# Reading a minibinder's interface with an OsmC family peroxiredoxin

The target is an OsmC family peroxiredoxin from Bacillales: MKKKTSDNRNTLYESKIFDINFRGTSNDLSRVKVFTNKSSIQIEKQISFDSENEHITSVEYFAGSVLSSILLSLLEQSKKRGSIIEEIEGVLNLSLENPLTLAGVRGYDEEPVISKIMITVFLYADLEDNEFDDFCTKALTNSPIYNTLKKSMKLEVLFKKLL

The starting minibinder has 90 residues: SSPPLRLAAALKQDVKDAAEADDDEGIKTSLEKILAIYNDYKNAHYNLVFEAQRKRDTGKQAKIAELKQNVREASKLLYEAIELAKDINR

Computed backbone of the complex, before any changes:
Amino acid sequence: MKKKTSDNRNTLYESKIFDINFRGTSNDLSRVKVFTNKSSIQIEKQISFDSENEHITSVEYFAGSVLSSILLSLLEQSKKRGSIIEEIEGVLNLSLENPLTLAGVRGYDEEPVISKIMITVFLYADLEDNEFDDFCTKALTNSPIYNTLKKSMKLEVLFKKLL
Amino acid sequence: SSPPLRLAAALKQDVKDAAEADDDEGIKTSLEKILAIYNDYKNAHYNLVFEAQRKRDTGKQAKIAELKQNVREASKLLYEAIELAKDINR
């Protein structure tokens, strides 16, 4: 049997799964560094009550990933229709319950929980109103993060057509 | 200072007094009220900035700056109150 010289495509494993592997560590046992394939991020807090804080927190990275996945799905759907989006902007509000547990307040031990995410997306696109709704709904179904979270938490996405 | 910021400052003193009295419920109640004041200012600032940007309304800059300063002051009061209530040794 000559595997090197024959067409062995019939013996290949087929997968519908894409695997992603990360590594996280902490050199100082206070801050966490997460390594992706060619990059890293350092995260020092879950949240911050300091309005001057310049470092993105883990909750903010999570919120940013939700928002960006939805916006990216809209942009990809736009490309499929000949790039019909001219402007896009998304805003996100996240509700975190029991945040004081994360601040180390004595006697405060209720579980911190993200209870709701509200996203509004503003689009300038050359579409009629009924076509606009269908476009946004179709695009939203291709967001992996949206599809995962809509089953697990209150996640609301509103689309508004810019005039 | 605005009435909500004066209230937050008074609530910060209440946190200090509760911490000195080992009154954990008093700490929790007062901190949650300061947090509500901070959230209200943060949301008001965000909403005004966003609405002004979307409507291209350039007449709101003074109010936006005032709200941003109120957010900074409320954040400082909240952070300081949290420090008074921390259990560093637990």

The target's site includes a loop from Phe49 to Glu52, a helical stretch with Pro99, Leu100 and Ala103, a loop from Gly104 to Tyr108, and strands carrying Glu87, Glu89, Val91 and Phe122. The binder faces it mainly with helices 2 and 3.

All structures and outcomes here are computed predictions, unverified by measurement. Each mutant is made from the best design so far, called the reference, and compared with it.

## The strands and the flanking loops

Q: Binder Gln53 grazes target Glu89, and binder Ala85 shares a backbone hydrogen bond with target Arg106. Would the Q53S, A85G mutant be preferred over the reference?

A: No; neither is predicted to bind better. Ser53 makes no lasting contact and Gly85 only brushes target Val105 and Arg106, so that hydrogen bond seems dispensable.

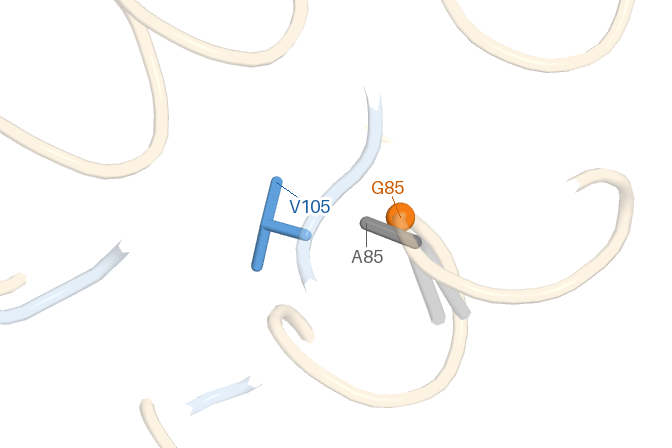
A85G beside target Val105, with the old side chain in gray, the new in orange and the target in blue. Throughout, dashed lines are the polar contacts of just the one model drawn; only those that persist from model to model count as bonds in the text.

Q: Binder Tyr38 skims target Phe49 and Ser51, and binder Val71 skims Ser51. Could Y38I with V71Y weaken the interaction?

A: Unlikely; it is expected to stay similar. Ile38 loses touch, while Tyr71 rests on target Ser51. Binder Tyr79 gains contacts with this loop as binder Ser75 loses some, perhaps an even trade.

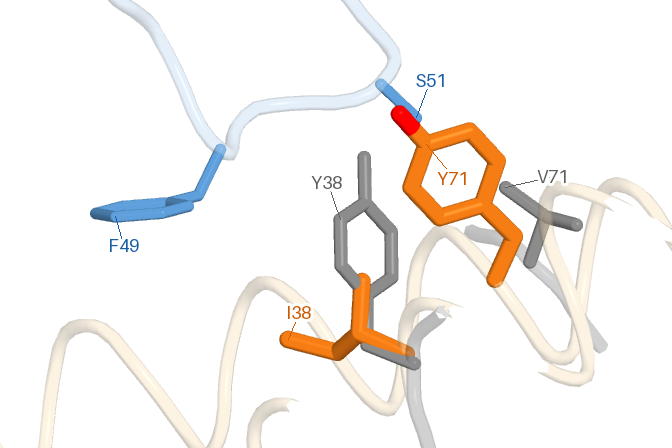
V71Y and Y38I with target Phe49 and Ser51.

Q: Binder Tyr46, in helix 2, lies against target Val91, while binder Val71 hardly reaches target Ser51. What do Y46F and V71A do to affinity?

A: They raise predicted affinity, and this mutant becomes the reference. Phe46 still meets target Val91, and Ala71 has no stable contact. Shedding a hydroxyl may suit the nonpolar valine, but neither swap is tested alone.

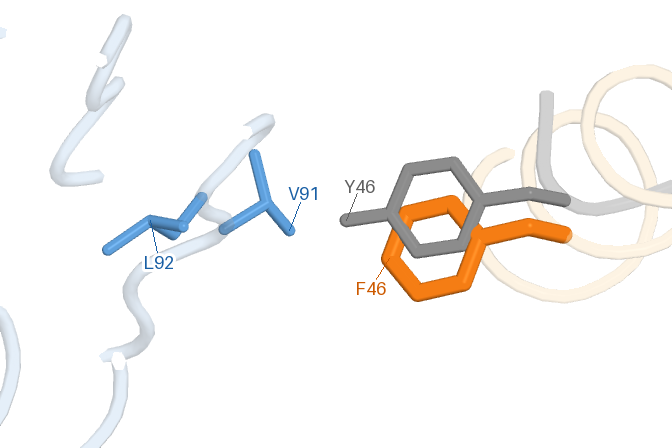
Y46F with target Val91 and Leu92.

Q: Binder Tyr79, in helix 3, has no consistent target contact. What is the effect of Y79I on affinity?

A: Predicted affinity increases, and the swap joins the reference. Ile79 settles against target Phe49 and Asp50, and binder Tyr38 now meets Phe49 too. A compact hydrophobic side chain probably fits this spot better.

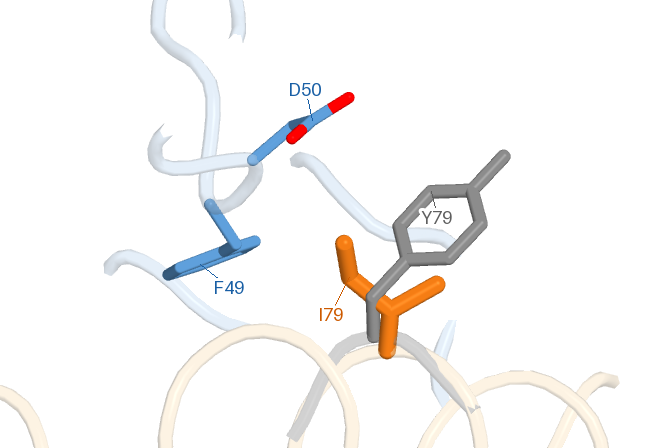
Y79I with target Phe49 and Asp50.

## Around target Phe49, Leu100 and Arg106

Q: Binder Asp22, in a loop, forms a salt bridge with target Arg106, and binder Ser75 hydrogen-bonds to the backbone of target Phe49 and Ser51. How would a binder carrying D22Y and S75N fare?

A: It is predicted to fare far worse than the reference. Asn75 keeps those hydrogen bonds, but Tyr22 loses the bridge. Binder Leu35 and Tyr38 leave target Phe49, and binder Arg72 loses its bridge to target Glu52. Lost charge pairing, crowding by asparagine, or both may be responsible.

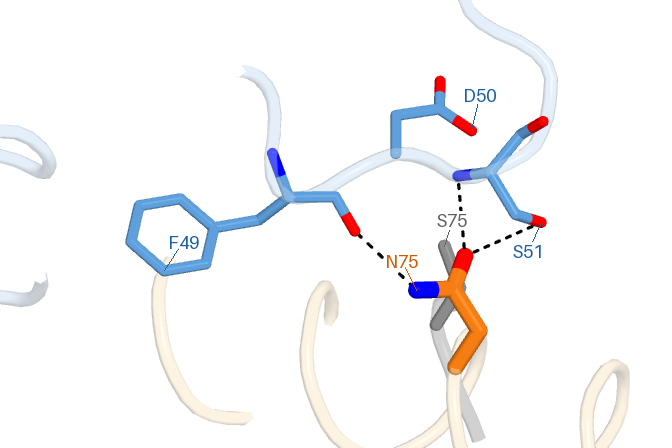
S75N with target Phe49, Asp50 and Ser51.

Q: Binder Ala85 ends helix 3, bonded to the backbone of target Arg106. Does A85W render the binder less effective?

A: Yes, the prediction is weaker binding. Trp85 lies against target Val105 and Arg106, but the backbone bond goes, and binder Ile82 leaves target Leu100. The bulky ring probably disturbs the local fit.

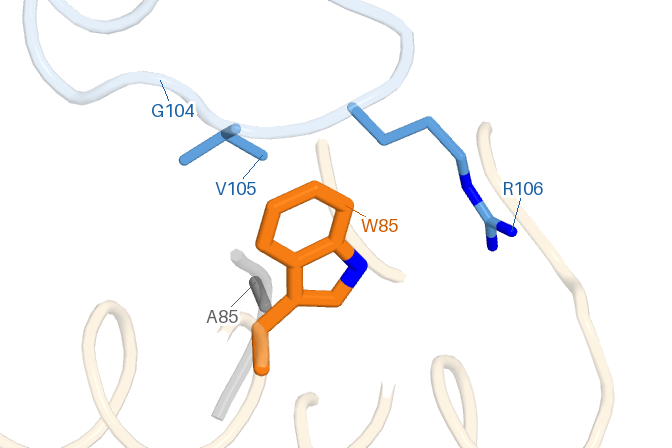
A85W with target Gly104, Val105 and Arg106.

Q: Binder Glu32 rests on and hydrogen-bonds to target Tyr108, while binder Ala71 grazes target Ser51. Would the E32W, A71V mutant be preferred?

A: No, the reference is predicted to bind better. Trp32 only brushes target Pro99, Leu100 and Tyr108, and Val71 remains peripheral. The lost hydrogen bond is a plausible cause, though restoring valine may also cost something.

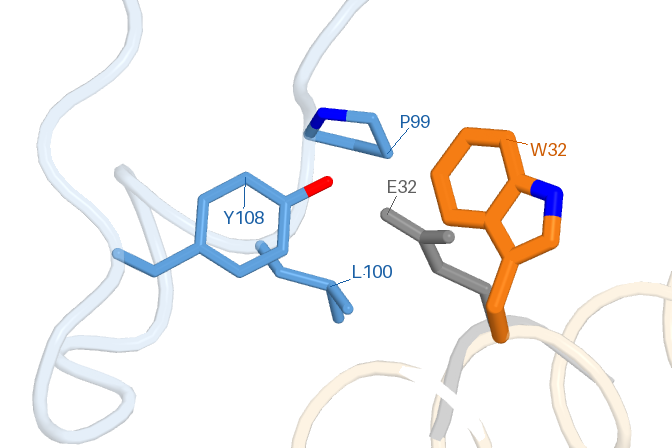
E32W with target Pro99, Leu100 and Tyr108.

Q: Binder Asp22 pairs with target Arg106, and binder Leu35, in helix 2, sits against target Phe49 and Pro99. Could D22L with L35I weaken the interaction?

A: Yes, it is expected to weaken. Leu22 touches the arginine without pairing with its charge, Ile35 shifts to target Leu100, and binder Tyr38 leaves target Phe49. Either the missing charge or the altered branching could explain the drop.

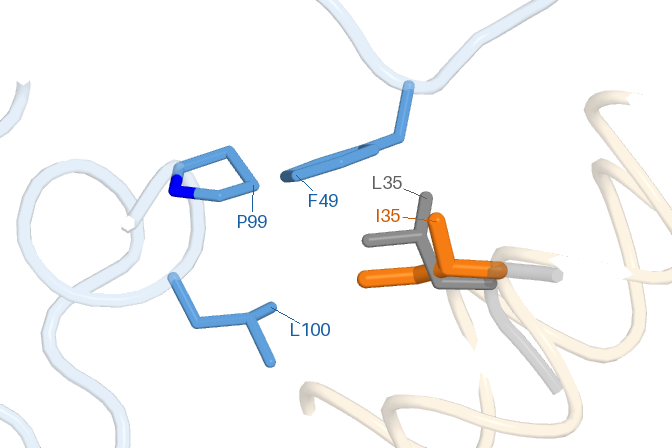
L35I with target Phe49, Pro99 and Leu100.

Q: Binder Ile27 skims target Val105 and Arg106, while binder Ile82 nestles among target Phe49, Leu100, Ala103 and Val105. What do I27M and I82V do to affinity?

A: Nothing meaningful; predicted affinity holds steady. The shorter Val82 retains only target Phe49, while Met27 reaches target Arg106, possibly compensating.

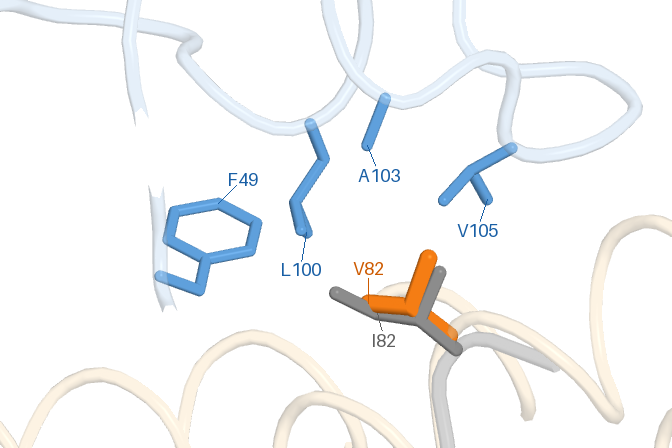
I82V with target Phe49, Leu100, Ala103 and Val105.

## Charged residues and their neighbours

Q: Arg90, the binder's last residue, has no lasting target contact in the reference. What is the effect of R90K?

A: There is no discernible effect on computed affinity. Lys90 keeps the positive charge and likewise stays unengaged.

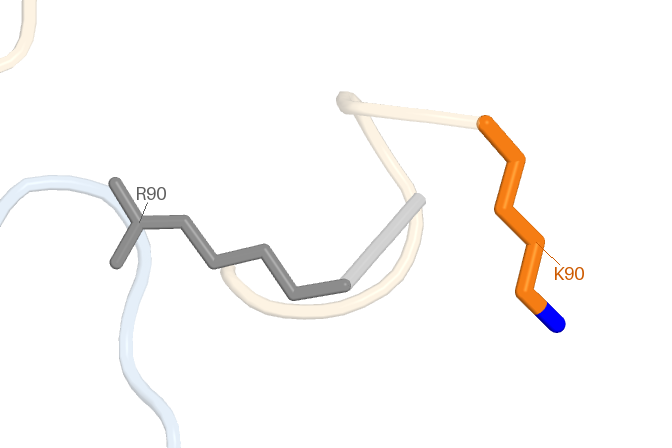
R90K, with the old binder laid onto the new pose and no target residue near enough to draw.

Q: Binder Arg72, in helix 3, lies against target Glu52 in a salt bridge. Were the binder to carry R72S, how would it fare?

A: It is predicted to be on par with the reference. Ser72 merely grazes target Ser51 and Glu52. The bridge apparently adds little, perhaps because water competes for both charges.

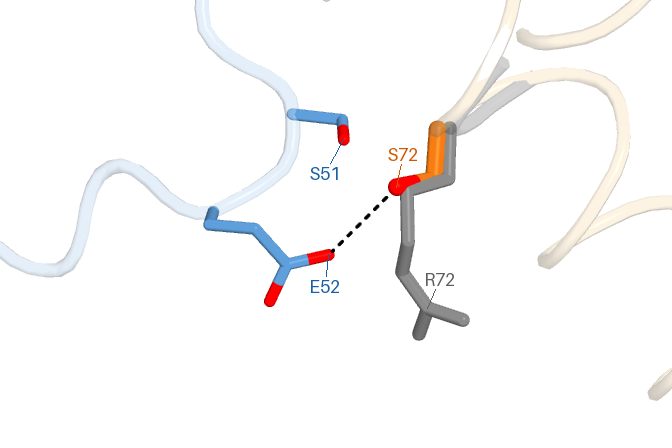
R72S with target Ser51 and Glu52.

Q: Binder Asp24 forms a salt bridge with target Arg106, and binder Leu35 contacts target Phe49 and Pro99. Do D24Q and L35T render the binder less effective?

A: Yes, modelled binding is weaker. Gln24 loses the bridge, Thr35 only brushes target Leu100, and binder Tyr38 leaves target Phe49. Small, polar threonine may cover this hydrophobic patch poorly, though the two effects are not separated.

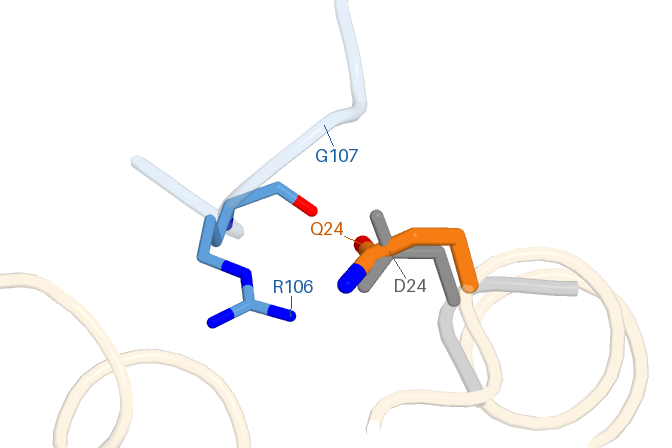
D24Q with target Arg106 and Gly107.

## The target's Arg106 loop and strand surface

Q: Binder Ile27 lightly touches target Val105 and Arg106, and binder Arg54 rests on target Phe122. Would the I27F, R54W mutant be preferred?

A: No, the reference is expected to bind better. Phe27 meets target Val105, and Trp54 meets target Phe122 and Leu162, while binder Ile82 loses Val105. These contacts do not clearly explain the decline, though removing a positive charge near target Glu89 may matter.

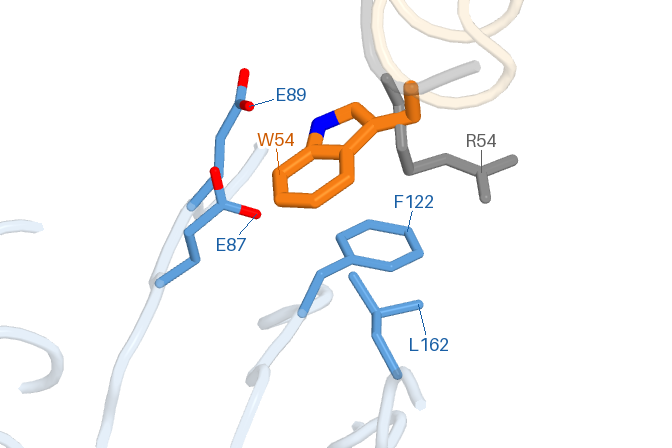
R54W with target Glu87, Glu89, Phe122 and Leu162.

Q: Binder Asp24 pairs with target Arg106, and binder Ala71 skims target Ser51. Could D24G with A71M weaken the interaction?

A: Unlikely; predicted binding stays similar. Gly24 loses contact, but Met71 rests on target Ser51 and binder Lys28 hydrogen-bonds to the backbone of target Gly107. The bridge seems expendable or replaceable, which casts suspicion on L35T in the earlier pair.

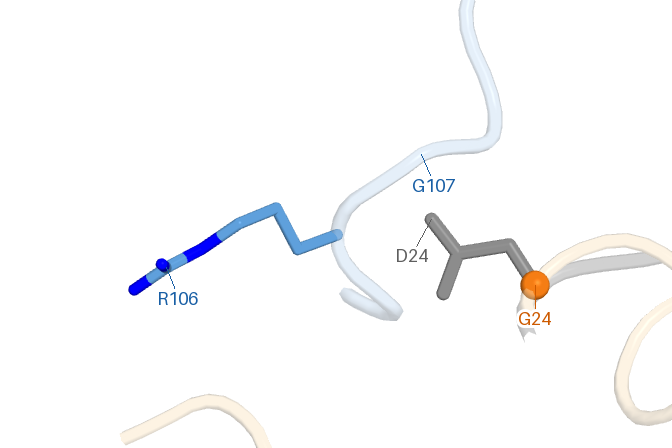
D24G with target Arg106 and Gly107.

Q: Binder Ala85 bonds to the backbone of target Arg106, and binder Lys86 grazes target Ala103 and Gly104. What do A85G and K86R do to affinity?

A: Computed affinity holds steady. Gly85 keeps the backbone bond this time, and Arg86 makes only glancing contacts. Smallness seems to be what position 85 needs.

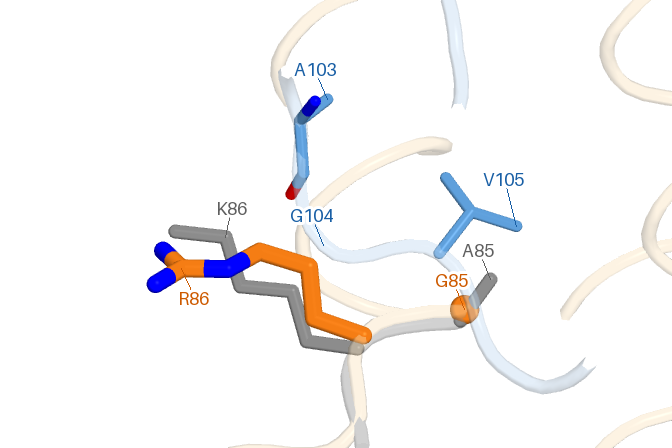
K86R and A85G with target Ala103, Gly104 and Val105.

Q: Binder Ala19, in helix 1, just reaches target Arg106, and binder Leu78 sits against target Phe49. What is the effect of A19E with L78N?

A: Predicted affinity decreases. Glu19 gains a salt bridge to the arginine, but Asn78 scarcely meets the phenylalanine. Lost hydrophobic contact probably outweighs the new charge pair.

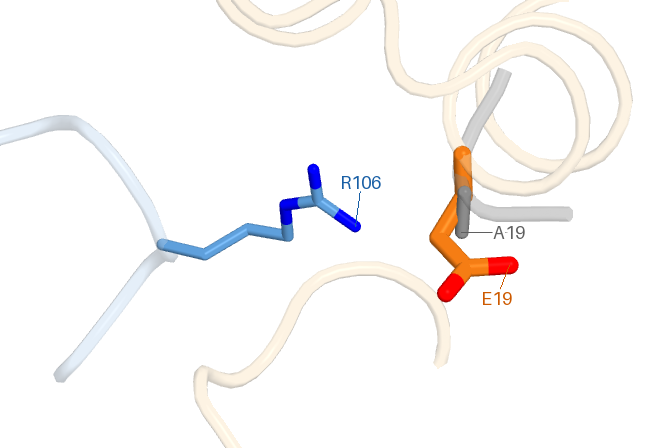
A19E with target Arg106.

Q: Binder Glu32 hydrogen-bonds to target Tyr108, and binder Phe50 lies across target Glu89, Val91 and Phe122. How would a binder carrying E32H and F50A fare?

A: It is predicted to fare better, and becomes the reference. His32 keeps both the hydrogen bond and the packing with target Tyr108. Ala50 makes little contact, while binder Arg54 now lies against target Glu89. Histidine may suit the tyrosine ring, or alanine may make room for the arginine; neither swap is isolated.

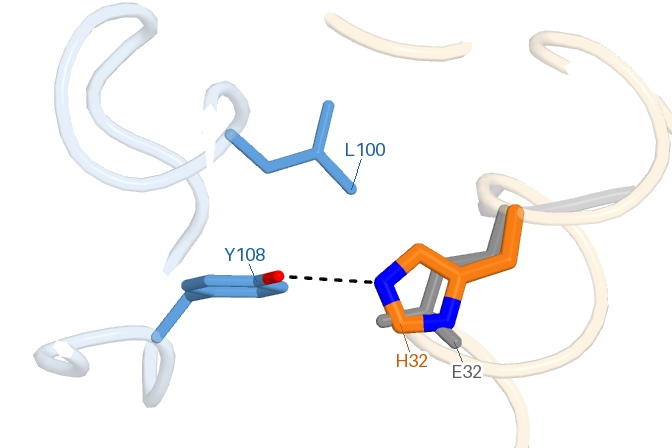
E32H with target Leu100 and Tyr108.

## The whole interface

The best design carries E32H, Y46F, F50A, V71A and Y79I, and is predicted to bind far better than the start, with a confidently modelled interface: SSPPLRLAAALKQDVKDAAEADDDEGIKTSLHKILAIYNDYKNAHFNLVAEAQRKRDTGKQAKIAELKQNAREASKLLIEAIELAKDINR

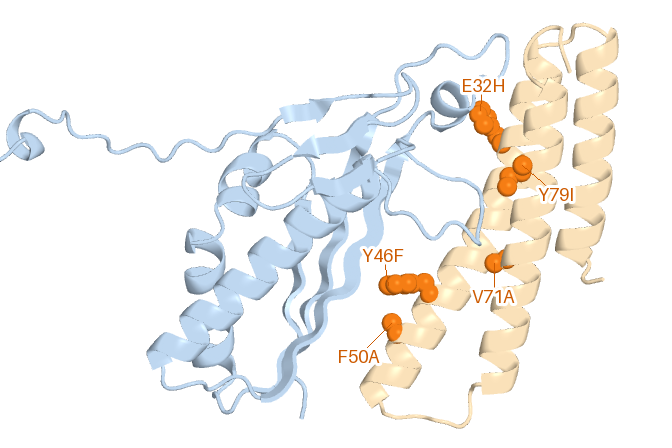
The final complex, with the target pale blue, the binder pale orange and side chains that differ from the start as orange spheres.

The predictions favor hydrophobic cover for target Phe49, supplied by binder Leu35, Tyr38, Leu78, Ile79 and Ile82. Among the gains, only Ile79 is shown alone. They also favor an acidic binder residue 22 facing target Arg106, a hydrogen-bonding residue 32 facing target Tyr108, and a small residue 85. Against the target's strands, the preferred binder combination is Phe46, Ala50 and Arg54. The binder's charges at 24 and 72 appear optional.

Avoid bulk at binder position 85. With less certainty, since these swaps come in pairs, avoid replacing binder Asp22, Leu35 or the small, polar Ser75, making position 78 polar, or putting tryptophan at 32 or 54.